The target was the AraC effector-binding domain-containing protein from Corynebacterium.

Target sequence: MTRDPITTSPAHIIVASRETVPVNRLQEYFDRAFTRAFEAVQSAGAQPAGPPRAYYFSPLTDVVDLAAGFPVAEEHAAAVEAAFPDLVHRIPESRVAVARHRGPYDQLGATWQEHTENVRQLGLQTGPVFWEEYVTMPTPEADPADMITDLYVTLA

Starting minibinder sequence: DDDDDDDLSIILMILLTLLVMFSLFKKFYKEYAKDHGEDDAEDFMKDMEEFVKELLKVVEELLK

Predicted structure:
Amino acid sequence: MTRDPITTSPAHIIVASRETVPVNRLQEYFDRAFTRAFEAVQSAGAQPAGPPRAYYFSPLTDVVDLAAGFPVAEEHAAAVEAAFPDLVHRIPESRVAVARHRGPYDQLGATWQEHTENVRQLGLQTGPVFWEEYVTMPTPEADPADMITDLYVTLA
Amino acid sequence: DDDDDDDLSIILMILLTLLVMFSLFKKFYKEYAKDHGEDDAEDFMKDMEEFVKELLKVVEELLK
Repeated sequence: MTRDPITTSPAHIIVASRETVPVNRLQEYFDRAFTRAFEAVQSAGAQPAGPPRAYYFSPLTDVVDLAAGFPVAEEHAAAVEAAFPDLVHRIPESRVAVARHRGPYDQLGATWQEHTENVRQLGLQTGPVFWEEYVTMPTPEADPADMITDLYVTLA
Repeated sequence: DDDDDDDLSIILMILLTLLVMFSLFKKFYKEYAKDHGEDDAEDFMKDMEEFVKELLKVVEELLK
């Protein structure tokens, strides 16, 4: 069993606002982005097809090219696109490395570093696109050790 | 990749995830407060907000 499996991410749909955002505007972006994406999914009579996600399309600098929102099933894409044409993004099929972070969010950076190193040790290069899937929601009662975030990075 | 770029990337990933979690918790705030009381929800929000602010300061310093 490999630590960070290499697999195929199927082509899929994310309902999200794709924007290029300075770091000091990211809180305002995320507040808008998840609300707008959820509204768009509901307007089509649909539900999210999975947990919230955030996609990053270039290396992180003082400016971030990102899309945060919700996946939807293909059957709902046309309805969402008719009402909100700028919010439908088709993520192509690609090879990815996947890591599951189980633990506190302040340890997530170390997990990304390990994930990237594991890819390098396999003789592979990461591509420019990476994303997170937020499998669990934090609450005051939740043990931080039980939080789950799935990490995806495309392979070049 | 330079070692300084790796440190920035690590801290930025933590910041991004915390901003996502803060934004998502704010959306569920009413539901949570209804079940568990407004004081606990506000305390949790305050703690998250303070951590985000501290992390943003670190990121801004690294970007100089």

All structures and binding outcomes here are computational predictions, and none has been measured.

Trial 1 made L19A+K27L in the binder's first helix. Leu19 had touched the target's Leu26, Gln27 and Phe30, and Lys27 its Thr35. The pair was predicted to be helpful and became the baseline. Ala19 kept Phe30 and made a backbone hydrogen bond to Gln27, while Leu27 reached the target's Phe34, Phe38 and Phe70 as well as Thr35. That aromatic patch probably suited leucine better than a charged lysine, though neither substitution was tested alone.

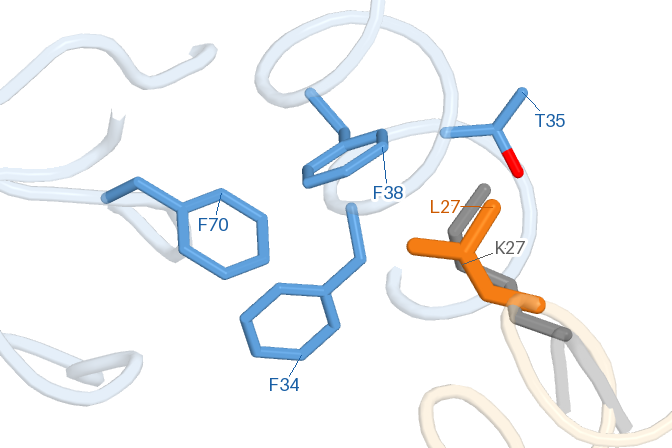
K27L beside the target's Phe34, Thr35, Phe38 and Phe70, with the old side chain gray, the new one orange and target residues blue. In every panel, a dashed line is a polar contact in that particular model; the text counts only contacts that most of the models share.

Trial 2 tried I14N+M21A+L24N. On the target, Ile14 had met Asp106; Met21 had met Tyr105, Tyr134 and Pro138; and Leu24 had met Phe34, Pro52 and Met137. This design came out ahead in the prediction and replaced the baseline. Asn14 hydrogen-bonded to the target backbone at Asp106, Leu108 and Gly109, where a loop enters a helix. Ala21 lost Tyr134, and Asn24 kept only Pro52. An amide can satisfy exposed backbone groups as isoleucine cannot, which may have outweighed those losses.

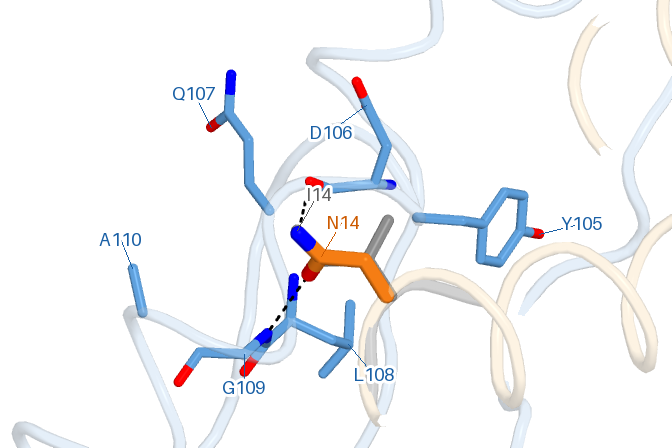
I14N with the target's Tyr105 through Ala110.

In trial 3, I10L+F25I+F44Y changed Ile10, which lay against the target's Gly109 and Gln113, and two phenylalanines that lay along its Pro138–Pro140 loop. The set was predicted to be very harmful and was discarded. No reliable binding arrangement emerged. Losing one ring and adding a hydroxyl to the other may have spoiled the fit against the prolines.

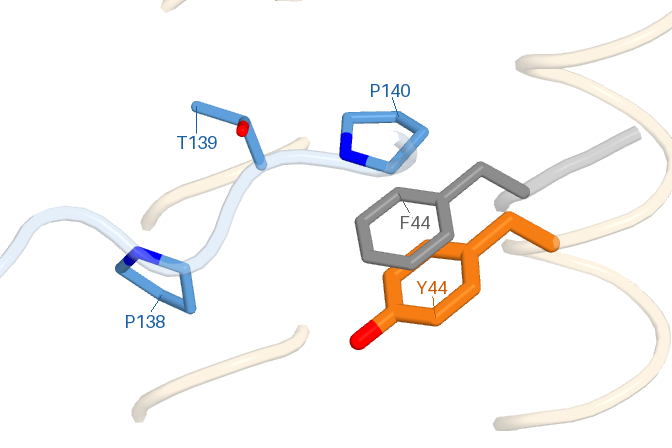
F44Y beside the target's Pro138, Thr139 and Pro140.

Trial 4 was A19M+F22L, at positions already contacting the target's Gln27 and, for Ala19, Phe30. The prediction rated it harmless but no better, so the baseline stayed. Met19 added the target's Leu26, and Leu22 still met Gln27. Extra bulk at 19 apparently bought little, and the ring at 22 seemed dispensable.

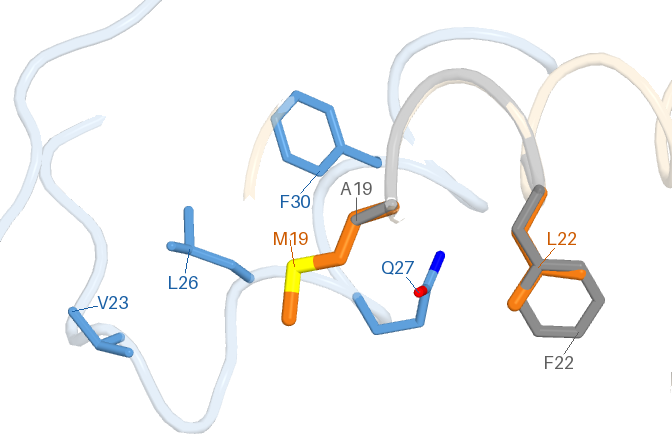
A19M+F22L with the target's Val23, Leu26, Gln27 and Phe30.

Trial 5 introduced I10N+T17K. Ile10 had rested on the target's Gly109 and Gln113, while Thr17 had touched its Tyr105 and Leu108 and hydrogen-bonded to its Glu132. The design fell far behind in the prediction and was dropped. The complex could not be modelled with confidence. Lysine may have been too long for the threonine's site despite the nearby acid, and asparagine removed a nonpolar surface at 10.

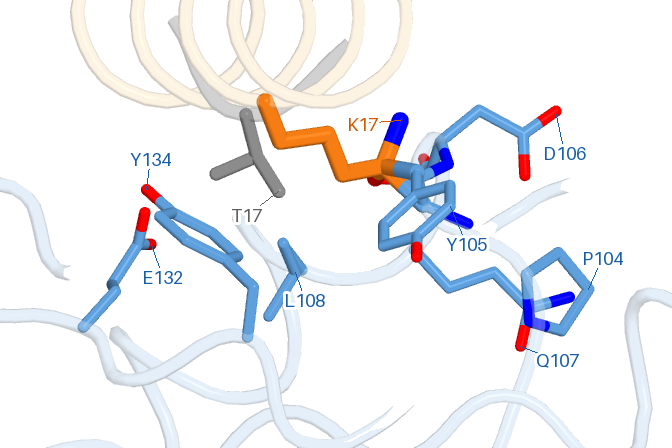
T17K among the target's Pro104 through Leu108, Glu132 and Tyr134.

Trial 6 combined L18P+Y32W+L63M. Leu18 had grazed the target's Tyr105, Tyr32 had lain along its Thr139–Glu141 with a hydrogen bond to Glu141, and Leu63 had met its Asp62. Predicted to be strongly harmful, the combination was rejected. Its placement on the target was uncertain. Proline was the natural suspect, since it would disrupt backbone hydrogen bonding midway along the main binding helix.

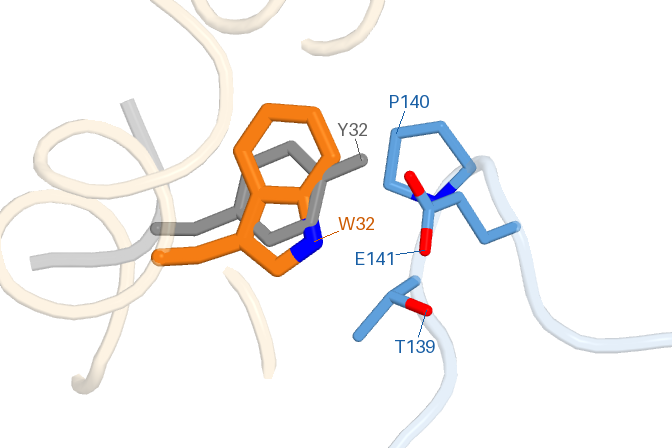
Y32W beside the target's Thr139, Pro140 and Glu141.

Trial 7 tested N24F+F44T. Asn24 had touched the target's Pro52, and Phe44 its Pro138, Thr139 and Pro140. The pair came out far behind in the prediction and was not kept. With no trustworthy complex, the cause was unclear: a ring might have crowded position 24, or threonine might have left the target's loop uncovered.

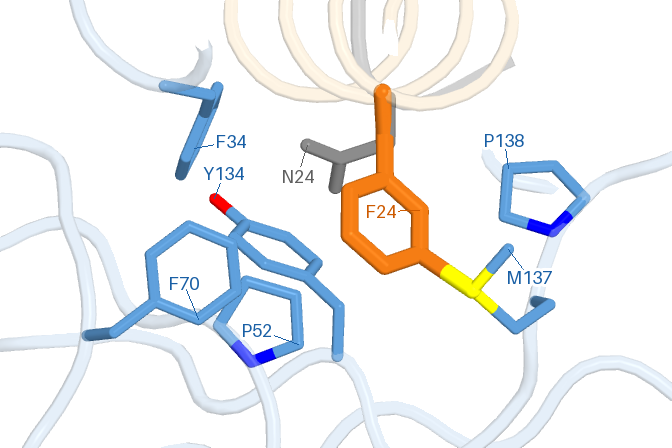
N24F with the target's Phe34, Pro52, Phe70, Tyr134, Met137 and Pro138.

Trial 8 made L18H+L56A. Leu18 had only brushed the target's Tyr105, whereas Leu56, in the second helix, had rested on its Val23 and Asn24. These substitutions were predicted to be harmful and were set aside. His18 met the target's Tyr105 and Asp106, but Ala56 made no lasting contact, and the binder's Asn14 lost its hydrogen bond to Leu108. Those losses plausibly outweighed what histidine added.

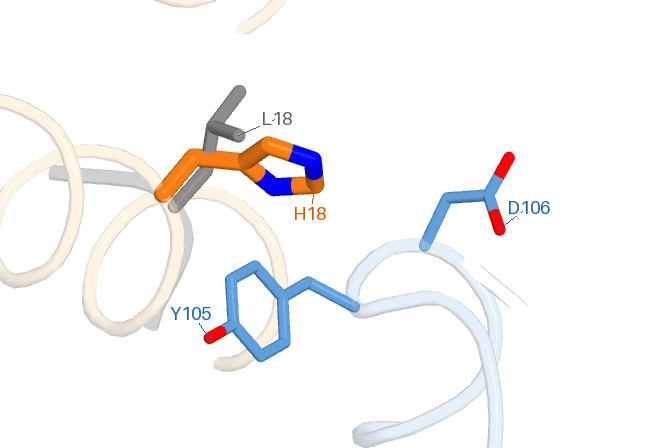
L18H beside the target's Tyr105 and Asp106.

In trial 9 the substitutions were L12F+L15F+E60I. Leu12 had contacted the target's Val23 and Leu60; Leu15 had skimmed its Val23 and Leu26, and Glu60 its Asn24. The design came out about level in the prediction, leaving the baseline unchanged. Phe12 extended to the target's Thr61 and Val64, Phe15 met Leu26, and Ile60 remained marginal. The binder's Met13 traded some target partners for others. This edge seemed to have room for rings without rewarding them.

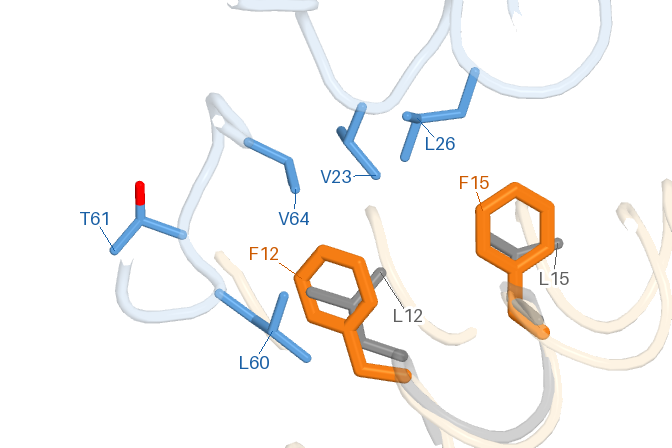
L12F+L15F with the target's Val23, Leu26, Leu60, Thr61 and Val64.

Trial 10 applied T17K+N24Y+Y32M. Thr17 and Tyr32 had hydrogen-bonded to the target's Glu132 and Glu141, respectively, and Asn24 had met its Pro52. The predicted harm was large, and the design was abandoned. No dependable complex was obtained. The result echoed trial 5 for lysine at 17 and trial 7 for a ring at 24, without isolating either.

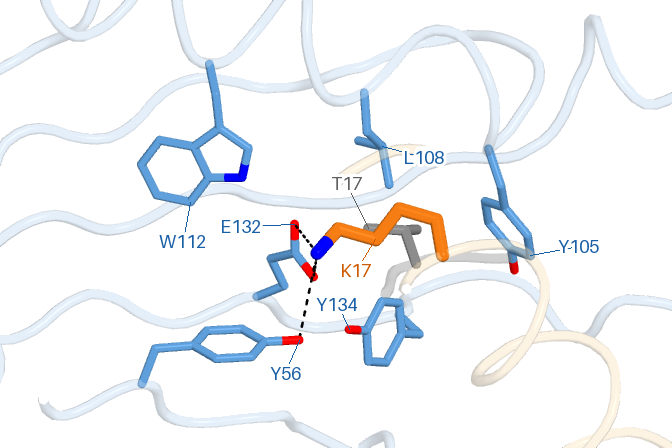
T17K with the target's Tyr56, Tyr105, Leu108, Trp112, Glu132 and Tyr134.

Trial 11 brought together V20I+H36F+L55A. Val20 had sat among the target's Phe30, Phe34 and Tyr134, while His36 had grazed its Glu141 and Leu55 its Asp106. The prediction put this design far behind, so the baseline held. Ile20 kept the same partners, Phe36 covered the target's Thr139–Glu141, and Ala55 lost steady contact. The binder's Ala19 and Phe22 lost their links to the target's Gln27. Isoleucine may have nudged the helix outward, but the contacts did not establish a cause.

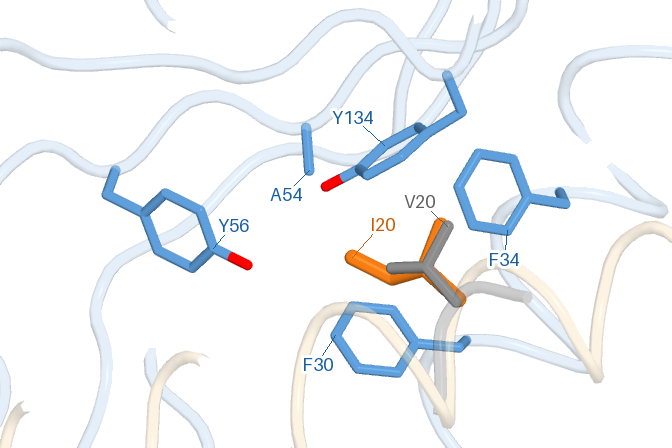
V20I among the target's Phe30, Phe34, Ala54, Tyr56 and Tyr134.

Trial 12 was F22Y+L55F. Phe22 had touched the target's Gln27, and Leu55 had just reached its Asp106. The pair was predicted to be very harmful and was discarded. Tyr22 still met Gln27 and Phe55 lay against Asp106, so the contacts did not explain the drop. As in trial 11, replacing Leu55 might have disturbed the fit between the binder's own helices.

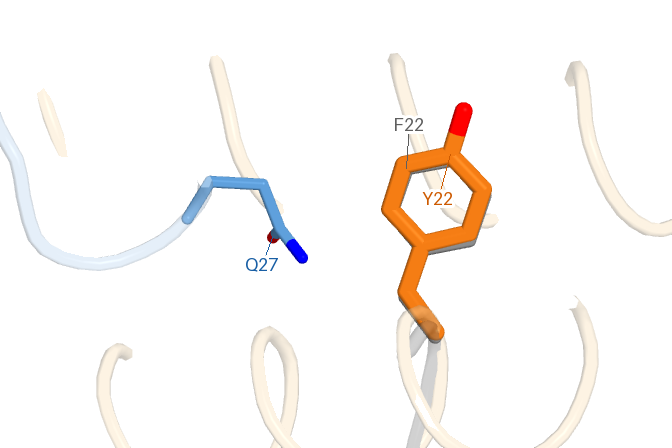
F22Y beside the target's Gln27.

Trial 13 tried I10M+L16K+E60T. Leu16 had nestled among the target's Leu26, Phe30, Tyr56 and Leu60; Ile10 had met its Gly109 and Gln113; and Glu60 had brushed its Asn24. The design finished far behind in the prediction and was not retained. Met10 exchanged Gln113 for Ala110, and Thr60 hydrogen-bonded to the backbone of that asparagine. Lys16 formed a salt bridge with the target's Glu132 but left Leu26 and Phe30, while the binder's Thr17 lost its hydrogen bond to Glu132. The salt bridge probably could not repay burying a charge in a largely hydrophobic pocket.

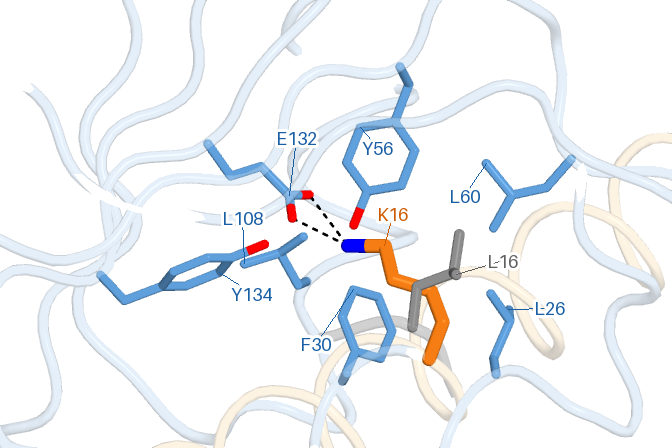
L16K with the target's Leu26, Phe30, Tyr56, Leu60, Leu108, Glu132 and Tyr134.

Trial 14 introduced D6R+H36F+D40K. The old residues had made only glancing contact with the target's Gln113, Glu141 and Pro140, respectively. Predicted to be helpful, the set became the baseline. Arg6 lay against Gln113, Phe36 covered the target's Thr139–Glu141, and Lys40 formed a salt bridge with Glu141, although the binder's Tyr32 lost Pro140. Reversing a charge near an acidic residue plausibly helped. H36F had also appeared in trial 11, so its own contribution remained uncertain.

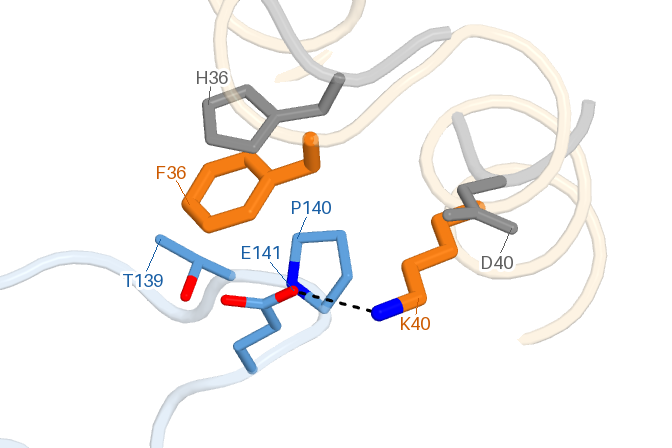
H36F+D40K beside the target's Thr139, Pro140 and Glu141.

Trial 15 made R6H+N24A+L27I. Arg6 had met the target's Gln113; Asn24 by then touched its Phe34, Pro52 and Met137; and Leu27 contacted its Phe34, Thr35, Phe38 and Phe70. The design came out far behind in the prediction and was dropped. Its docking was unreliable. Alanine may have underfilled position 24, or isoleucine, branching nearer the backbone, may have fitted the aromatic patch poorly.

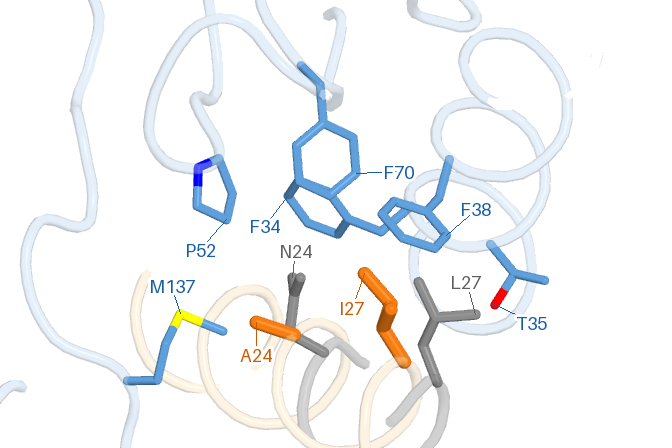
L27I+N24A with the target's Phe34, Thr35, Phe38, Pro52, Phe70 and Met137.

Trial 16 tested I10N+L16R+L27I. Ile10 had rested on the target's Gly109 and Gln113, Leu16 in the pocket around its Phe30 and Tyr56, and Leu27 on its aromatic patch. Severe harm was predicted, and the baseline stayed. No credible complex was modelled. A charge at 16 again looked unsuitable, but both other substitutions had also appeared in designs that fell far behind.

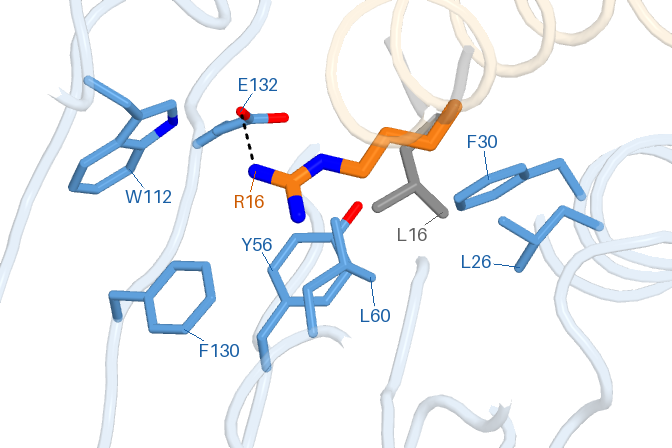
L16R among the target's Leu26, Phe30, Tyr56, Leu60, Trp112, Phe130 and Glu132.

Trial 17 combined R6Q+A19I+L27F. Arg6 had touched the target's Gln113, Ala19 its Gln27 and Phe30, and Leu27 its Thr35 and the surrounding phenylalanines. This set was predicted to be very harmful and was rejected. The binder could not be placed confidently. Phenylalanine may have been too bulky at 27. Position 19 had tolerated leucine and methionine, so any trouble there more likely came from isoleucine's branching than its size.

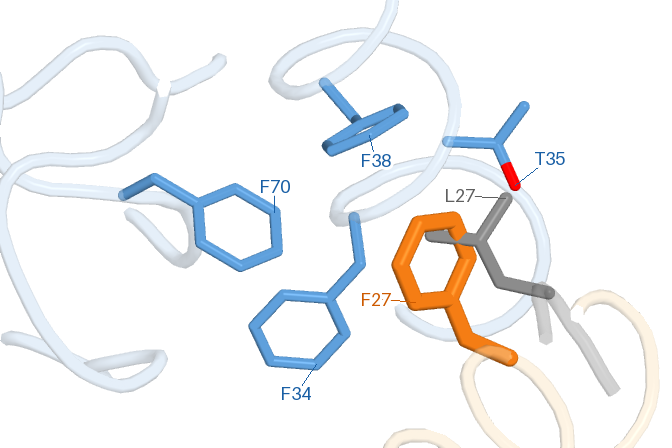
L27F beside the target's Phe34, Thr35, Phe38 and Phe70.

The best design was that of trial 14, carrying D6R+I14N+L19A+M21A+L24N+K27L+H36F+D40K. It came out far ahead of the start in the prediction, with a confidently modelled interface.

Final sequence: DDDDDRDLSIILMNLLTLAVAFSNFKLFYKEYAKDFGEDKAEDFMKDMEEFVKELLKVVEELLK

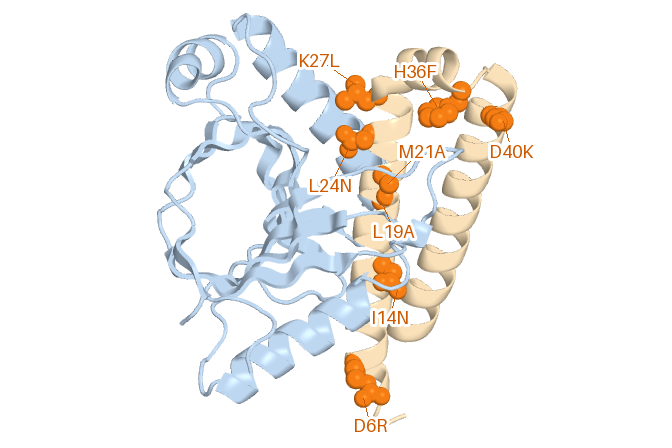
The final complex, with the target pale blue, the binder pale orange and side chains that differ from the start as orange spheres.

For this target, the predictions favored a binder helix with closely fitting aliphatic side chains: Ile10 against the target's Gly109 and Gln113, Leu16 in its Leu26/Phe30/Tyr56/Leu60 pocket, Val20 among its Phe30, Phe34 and Tyr134, and Leu27 on its Phe34/Phe38/Phe70 patch. They favored compact polar residues where partners were available, with binder Asn14 at the target's Asp106–Gly109 backbone and binder Thr17 at its Glu132. Alanine sufficed at binder positions 19 and 21, and a medium-sized residue suited 24. Around the edge, the preferred design covered the target's Pro138–Glu141 loop with Phe25, Phe36 and Phe44, paired Lys26 and Lys40 with the target's Asp31 and Glu141, and kept Leu56 against its Val23.

The predictions argued against long positive side chains at binder positions 16 and 17, rings at 24, isoleucine or phenylalanine at 27, proline within the binding helix, and replacing Ile10, Phe44 or Leu55. Because every trial changed several residues, these preferences remained inferences about individual positions.